# Fitting a minibinder to an Acinetobacter LprI domain protein

A surface that mixes oily side chains with polar groups poses a double problem: a binder must cover the oily parts while replacing the hydrogen bonds that buried polar groups would otherwise make with water. Here that surface belongs to the lysozyme inhibitor LprI N-terminal domain-containing protein from Acinetobacter, and the binder is a 70-residue minibinder.

Target: MSLNFNLYTNKAFGCMVLLSVLACSSSYAYQPLCSNQSHPNYCKTQYKTQVDQINKLYFTSNLVTNAPLRLLQDTQHMWHSRLKQCKNKSCFEQQFNLRAEDLNAYSALNQSLTQHFIKYHHGKIAQPQTYLQIHQLDQNKMKIEGWMYRNPNASLDKLSFVFLAYLNNTDKTKVTNNETTCQYQFNYQKALLVVTSTNHVAKQNCQRFTGIYRLYD

Starting design: MLIVPKQPKPKVVTKDGVTKKYAVREDKKGKLNAIVIIEGNGKLTSLTKPKAEIKKLEDGTYALKVLDED

Predicted structure:
């Protein structure tokens, strides 16, 4: 793990490697959805308009939003992973609509008053994908919105389990999800948010939104 | 060297059928990053984060010098 950088113990190194650390980061480039020769079902001609829309919205968002760059990148990857799971036209169209809504929101709305948290598990974005936004509405009021994304092929009436909470006061740590009445402790640790359940609610899974979340900034 | 407006307006440069759109992003710690959207000339649109020298000017615009391009 973490490379034992025992510099003195690693003195078996020829110092000649020191200058090989160059600007390979300059090759960082994002290519549009459906830009390669692979032709998954969502790249068929019938979806060309939606694919073109998402590509345009994604690039425009990167130019105009003040949302964090890493957030745009990771949410695009998360969304693409969900899109790839789709098995029918209704699923594809719902996923295209969802991403278009998110990208429009990033472009149209000032993100400076919103904190973005994505759930992680063992250093990777969690499955199911879980995303929380904390909006500062005014000096004393906050709104928490969240989504735990369901299997995208479960298309009838619900694409995600929803988190919705309003906090009145400066106490940001005790949170009730209005959708389920599950209660939580939010523990803010700089770049991490740790969410634990504090009650049980009959016929609800209060564990859905527990876990460790990374702050995107 | 380019003068890039503050968001949401990009600086747009078109040469030889290729359009490059530049924006400067400032993170919450004040670090400045350049974003370039490249389009045209029969190629698919792409996005890059090049290495760059960036200075925020008094009027809120940015002086941008891209150090490597590919």
């Amino acid at each position: 793990m973490s490379l034992n950088f025992n510099l003195y113990t690693n003195k078996a190194f020829g110092c000649m490697v020191l200058l090989s650390v160059l600007a390979c980061s300059s090759s960082y480039a994002y290519q549009p959805l459906c830009s390669n020769q692979s032709h998954p079902n969502y790249c068929k001609t019938q979806y060309k308009t939606q694919v073109d829309q998402i590509n345009k919205l994604y690039f425009t968002s990167n130019l105009v939003t003040n949302a964090p760059l890493r957030l745009l990148q990771d949410t695009q990857h998360m969304w693409h992973s969900r899109l790839k799971q789709c098995k029918n036209k209704s699923c594809f169209e719902q996923q295209f609509n969802l991403r278009a809504e998110d990208l429009n929101a990033y472009s149209a709305l000032n993100q400076s008053l919103t904190q973005h948290f994505i759930k992680y598990h063992h250093g990777k974005i969690a499955q199911p994908q879980t995303y929380l936004q904390i909006h500062q509405l005014d000096q004393n009021k906050m709104k928490i919105e969240g989504w735990m994304y369901r299997n995208p092929n479960a298309s009838l009436d619900k694409l995600s389990f929803v988190f919705l909470a309003y906090l009145n006061n400066t106490d940001k740590t005790k949170v009730t999800n209005n959708e389920t009445t599950c209660q939580y402790q939010f523990n803010y640790q700089k770049a991490l948010l740790v969410v634990t359940s504090t009650n049980h609610v009959a016929k609800q899974n209060c564990q859905r939104f527990t876990g460790i979340y990374r702050l995107y900034d | 060297m380019l003068i890039v407006p503050k968001q949401p307006k990009p600086k747009v440069v078109t040469k030889d059928g290729v359009t490059k759109k530049y924006a400067v992003r400032e993170d919450k710690k004040g670090k400045l990053n350049a974003i370039v959207i490249i389009e045209g000339n029969g190629k698919l649109t792409s996005l890059t984060k090049p290495k760059a020298e960036i200075k925020k000017l008094e009027d809120g615009t940015y002086a941008l010098k891209v150090l490597d391009e590919d």

All structures and outcomes here are computed predictions, not laboratory measurements. Each trial mutates the working design, meaning the best binder so far.

## Trial 1: I37->V + T45->V + D70->N

Is this combination an upgrade?

Result: No, a predicted downgrade. The mutations shorten one strand side chain, remove a hydroxyl from another and neutralize the last side chain. Neither design has a reliable pose, so contacts cannot explain the loss.

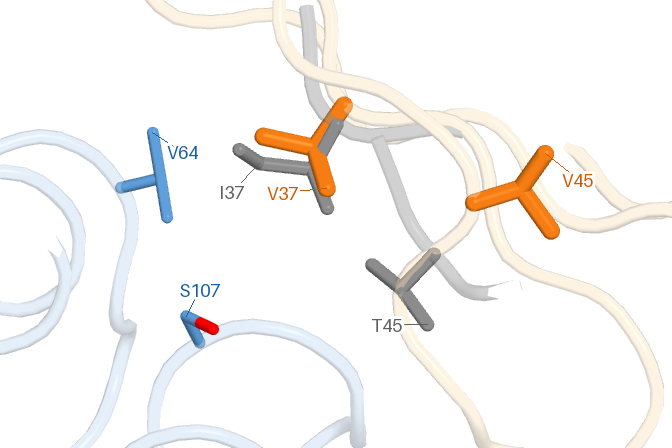
I37->V + T45->V near target V64 and S107 (blue), old side chains gray and new orange, with the old binder overlaid on the new pose. Dashes in these pictures mark polar contacts in a single prediction; some don't hold up in repeat predictions, and the text doesn't count them.

## Trial 2: T45->V + D70->N

Where does this pair stand against the working design?

Result: Behind it, as modelled. Keeping binder I37 does not rescue the other two mutations, and the placement remains uncertain.

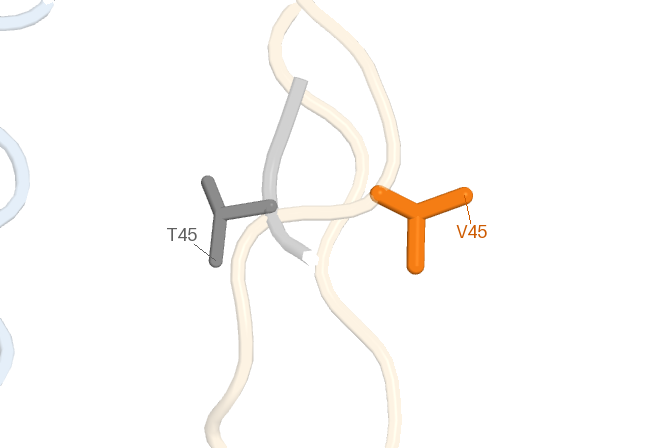
T45->V, with the old binder overlaid on the new pose and no target residue nearby.

## Trial 3: G40->K + T45->V + D70->N

Is this change favourable for binding?

Result: No, it is predicted to be unfavourable. Lysine generally suits a strand better than glycine, yet no dependable pose emerges. The start remains the working design.

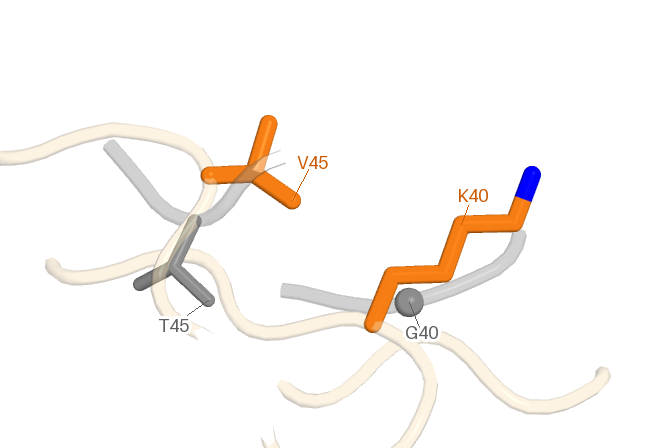
G40->K + T45->V, with the old binder overlaid on the new pose and no target residue nearby.

## Trial 4: I37->V + G40->K + T45->V

Are these three an upgrade?

Result: Yes, a large predicted upgrade, and all three enter the working design. An uncertain placement gives way to a defined interface. Binder V37 rests against the hydrophobic target residues F59 and L63, while binder V45 grazes target Q31 and P32. Binder K40 makes no lasting contact.

The gain may come from pairing V37 with K40, or from keeping D70, which every earlier variant replaces. No mutation earns the credit alone.

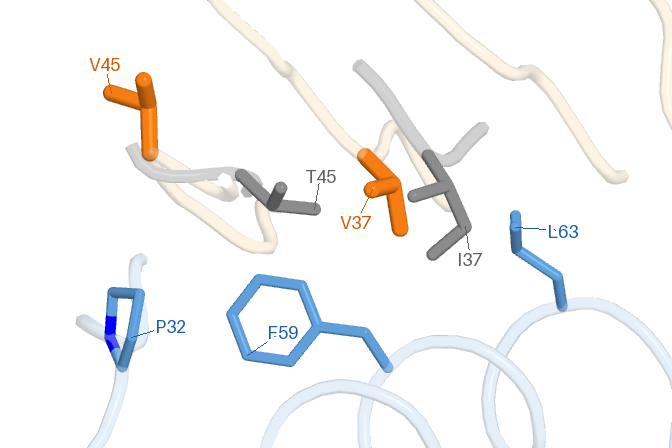
I37->V + T45->V with target P32, F59 and L63.

## Trial 5: L44->I + S46->E + I54->V

Where does this variant stand?

Result: Far behind the working design in predicted binding. Beforehand, binder L44 lies against target N55 and F59, binder S46 skims target Y30, Q31, P32 and F59, and binder I54 has no regular partner. Afterwards, the pose is unreliable. Altered branching at 44 or a charge at 46 may disturb the strand's fit.

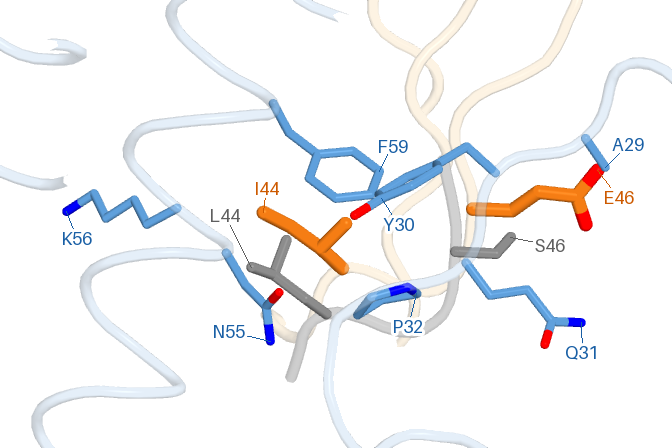
L44->I + S46->E with target Y30, Q31, P32, N55 and F59.

## Trial 6: V37->W + L44->K + L67->R

Is this set favourable?

Result: No, it is computed to be strongly unfavourable. Binder V37 and L44 both touch target F59 in the working design, whereas binder loop residue L67 has no steady contact. The variant has no trustworthy pose, perhaps because tryptophan crowds that oily patch or lysine brings charge into it.

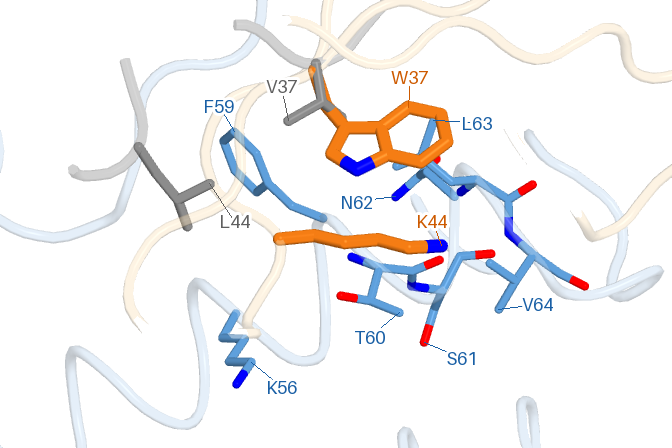
V37->W + L44->K overlaid on the earlier pose, near target K56, F59 and L63.

## Trial 7: K49->Q + K51->N

Is this pair an upgrade?

Result: Yes, a predicted upgrade, and both are carried forward. Like the lysine before it, binder strand residue Q49 leans on target Y28 and shares a backbone hydrogen bond with it. Binder loop position 51 still touches target S25. These unchanged contacts do not explain the gain, though shedding two flexible, positively charged side chains may help.

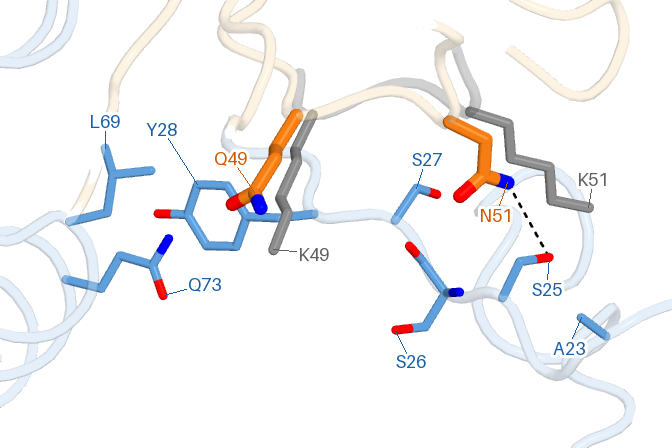
K49->Q + K51->N with target S25, S26, S27 and Y28.

## Trial 8: P8->L + N33->I + L47->T

How does this variant compare with the working design?

Result: It is predicted to fall far behind. Originally, binder P8 meets target V64, and binder N33 meets target L69. Binder L47 nestles among target Y28, Y30, Y58, F59 and N62, and pairs its backbone with Y30. The variant cannot be placed reliably. Small, polar threonine probably fills that aromatic pocket poorly, although the other mutations may contribute.

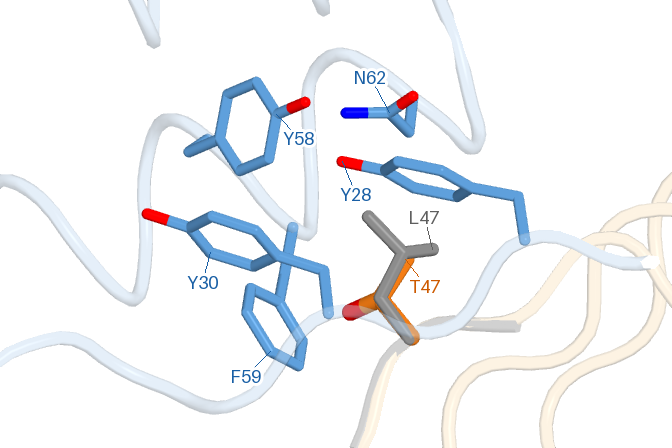
L47->T overlaid on the earlier pose, among target Y28, Y30, Y58, F59 and N62.

## Trial 9: A23->P + D27->P

Do these prolines favour binding?

Result: No, they are modelled as strongly unfavourable. Binder A23 touches target L63, while D27, on the same binder strand, has no steady partner. With the prolines, the pose becomes uncertain. Proline lacks a backbone NH and restricts the chain, so it may distort this strand.

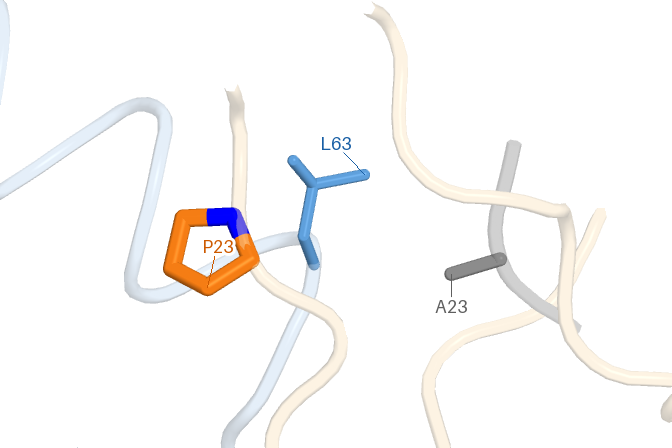
A23->P overlaid on the earlier pose, beside target L63.

## Trial 10: K21->R + P50->R + D70->K

Is this trio an upgrade?

Result: No, a large predicted downgrade. In the working design, binder K21 reaches from its strand to target L63, binder loop residue P50 brushes target S27, and binder D70 makes no consistent contact. The variant lacks a clear pose. Added positive charge or a loosened loop could be responsible.

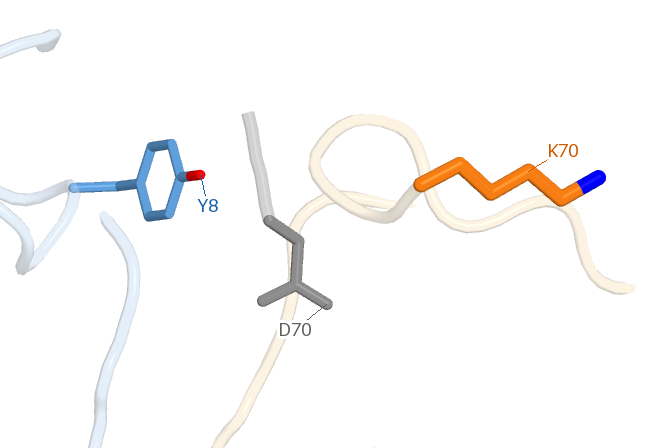
D70->K overlaid on the earlier pose, near target Y8.

## Trial 11: R25->K + L44->M + S46->F

Where do these strand mutations leave the binder?

Result: Far behind the working design, by prediction. Binder R25 hydrogen-bonds to the backbone of target N62, T65 and A67. Lysine keeps only the T65 bond and a contact with target L69, plausibly because its single amine cannot span as many acceptors.

Binder M44 retains target F59 but loses N55. Binder F46 presses on target A29, Y30 and Q31, where serine only skimmed the surface. Nearby, binder L47 loses target Y58 and binder T48 loses target A29, suggesting a displaced strand.

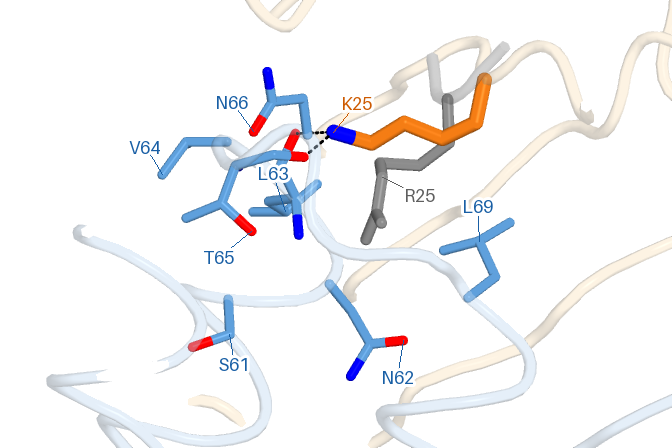
R25->K with target N62, T65, N66 and L69.

## Trial 12: I35->Y + L44->V

Is this pair favourable?

Result: No, it is predicted to be strongly unfavourable, and the binder sits differently. Its strand position 35 trades target N62 and L69 for F59 and L63. Its position 44 leaves target N55 and F59 for T60 and a backbone hydrogen bond to N104. The resized side chains may no longer fit the earlier arrangement.

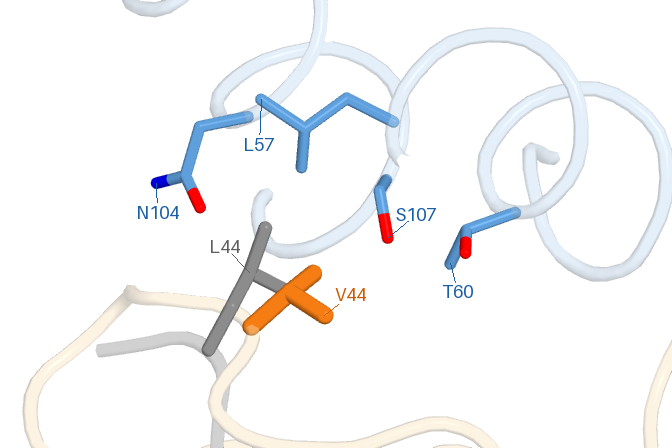
L44->V near target T60 and N104, with the old binder overlaid on the new pose.

## Trial 13: R25->F + S46->L

Are these hydrophobic replacements an upgrade?

Result: No, a large computed downgrade, with no dependable pose. Phenylalanine cannot donate the side-chain hydrogen bonds that binder R25 gives the target backbone. Leucine may also crowd the spot where binder S46 makes only light contact.

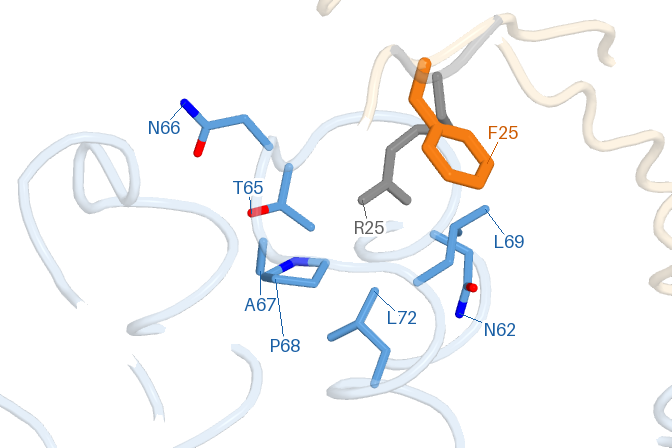
R25->F overlaid on the earlier pose, near target N62, T65, A67 and L69.

## Trial 14: A23->L + V37->N + E69->R

Where does this combination stand?

Result: Far behind the working design, as modelled. Binder A23 and V37 both start against target L63, while binder loop residue E69 just reaches target S25. The variant's placement is unresolved. Extra bulk at 23 or a polar amide at 37 may spoil a close hydrophobic fit.

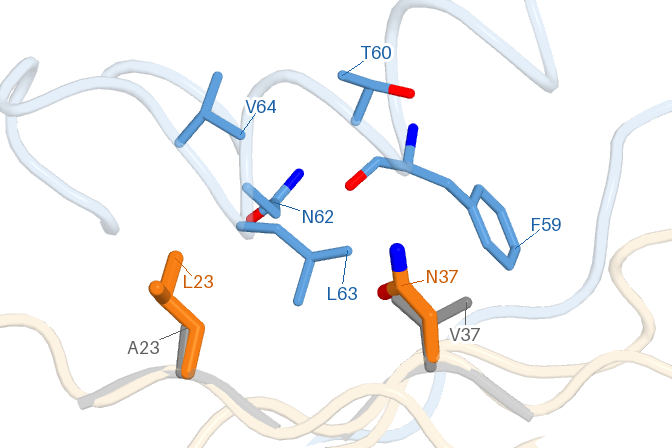
A23->L + V37->N overlaid on the earlier pose, near target F59, N62 and L63.

## Trial 15: D27->K + N51->H + D70->M

Is this change favourable?

Result: No, it is expected to be unfavourable. Where binder N51 rests on target S25, histidine touches target C24 and hydrogen-bonds to the S25 backbone. Binder positions 27 and 70 have no steady contact before or after, but binder N33 loses target L69. That loss, or the removal of two negative charges, may outweigh the new bond.

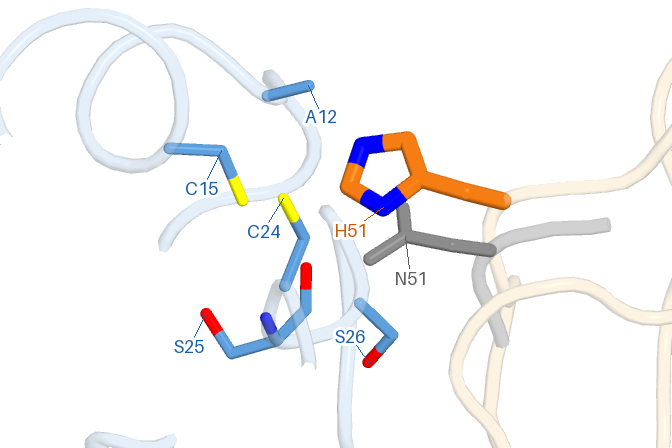
N51->H with target C24, S25 and S26.

## The overall best design

The trial 7 design carries I37->V + G40->K + T45->V + K49->Q + K51->N. It ranks far above the start in predicted binding, with a confidently modelled interface.

Sequence: MLIVPKQPKPKVVTKDGVTKKYAVREDKKGKLNAIVVIEKNGKLVSLTQPNAEIKKLEDGTYALKVLDED

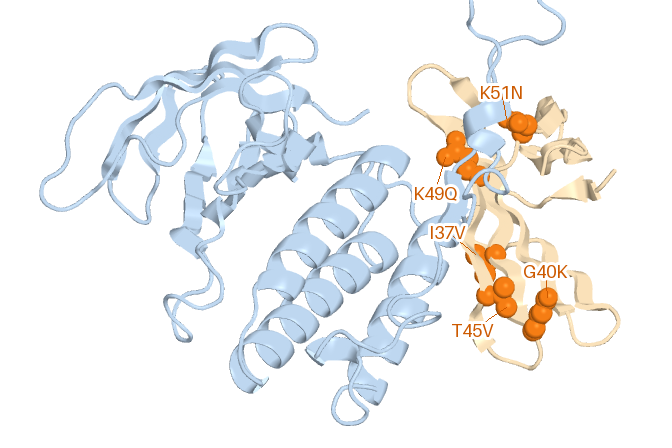
The whole complex, target pale blue and binder pale orange, with side chains that differ from the start as orange spheres.

## What this target wants from a binder

The predictions favour a binder strand that pairs with target Y30 and Y28 through the backbone of binder positions 47 and 49, with leucine at 47 filling the aromatic pocket. Beside it, they favour moderately sized hydrophobic side chains, binder I35, V37 and L44, plus the small A23, against the target's helical surface around F59, L63 and L69. Binder R25 and Q7 supply hydrogen bonds to the target backbone around T65, and neutral amides at binder 49 and 51 are jointly preferred to lysines.

Because mutations come in groups, warnings about single positions are inferences. The predictions argue against replacing binder R25, L44 or L47, enlarging S46, putting a bulky or polar residue at 37, or placing proline in the strand that carries R25.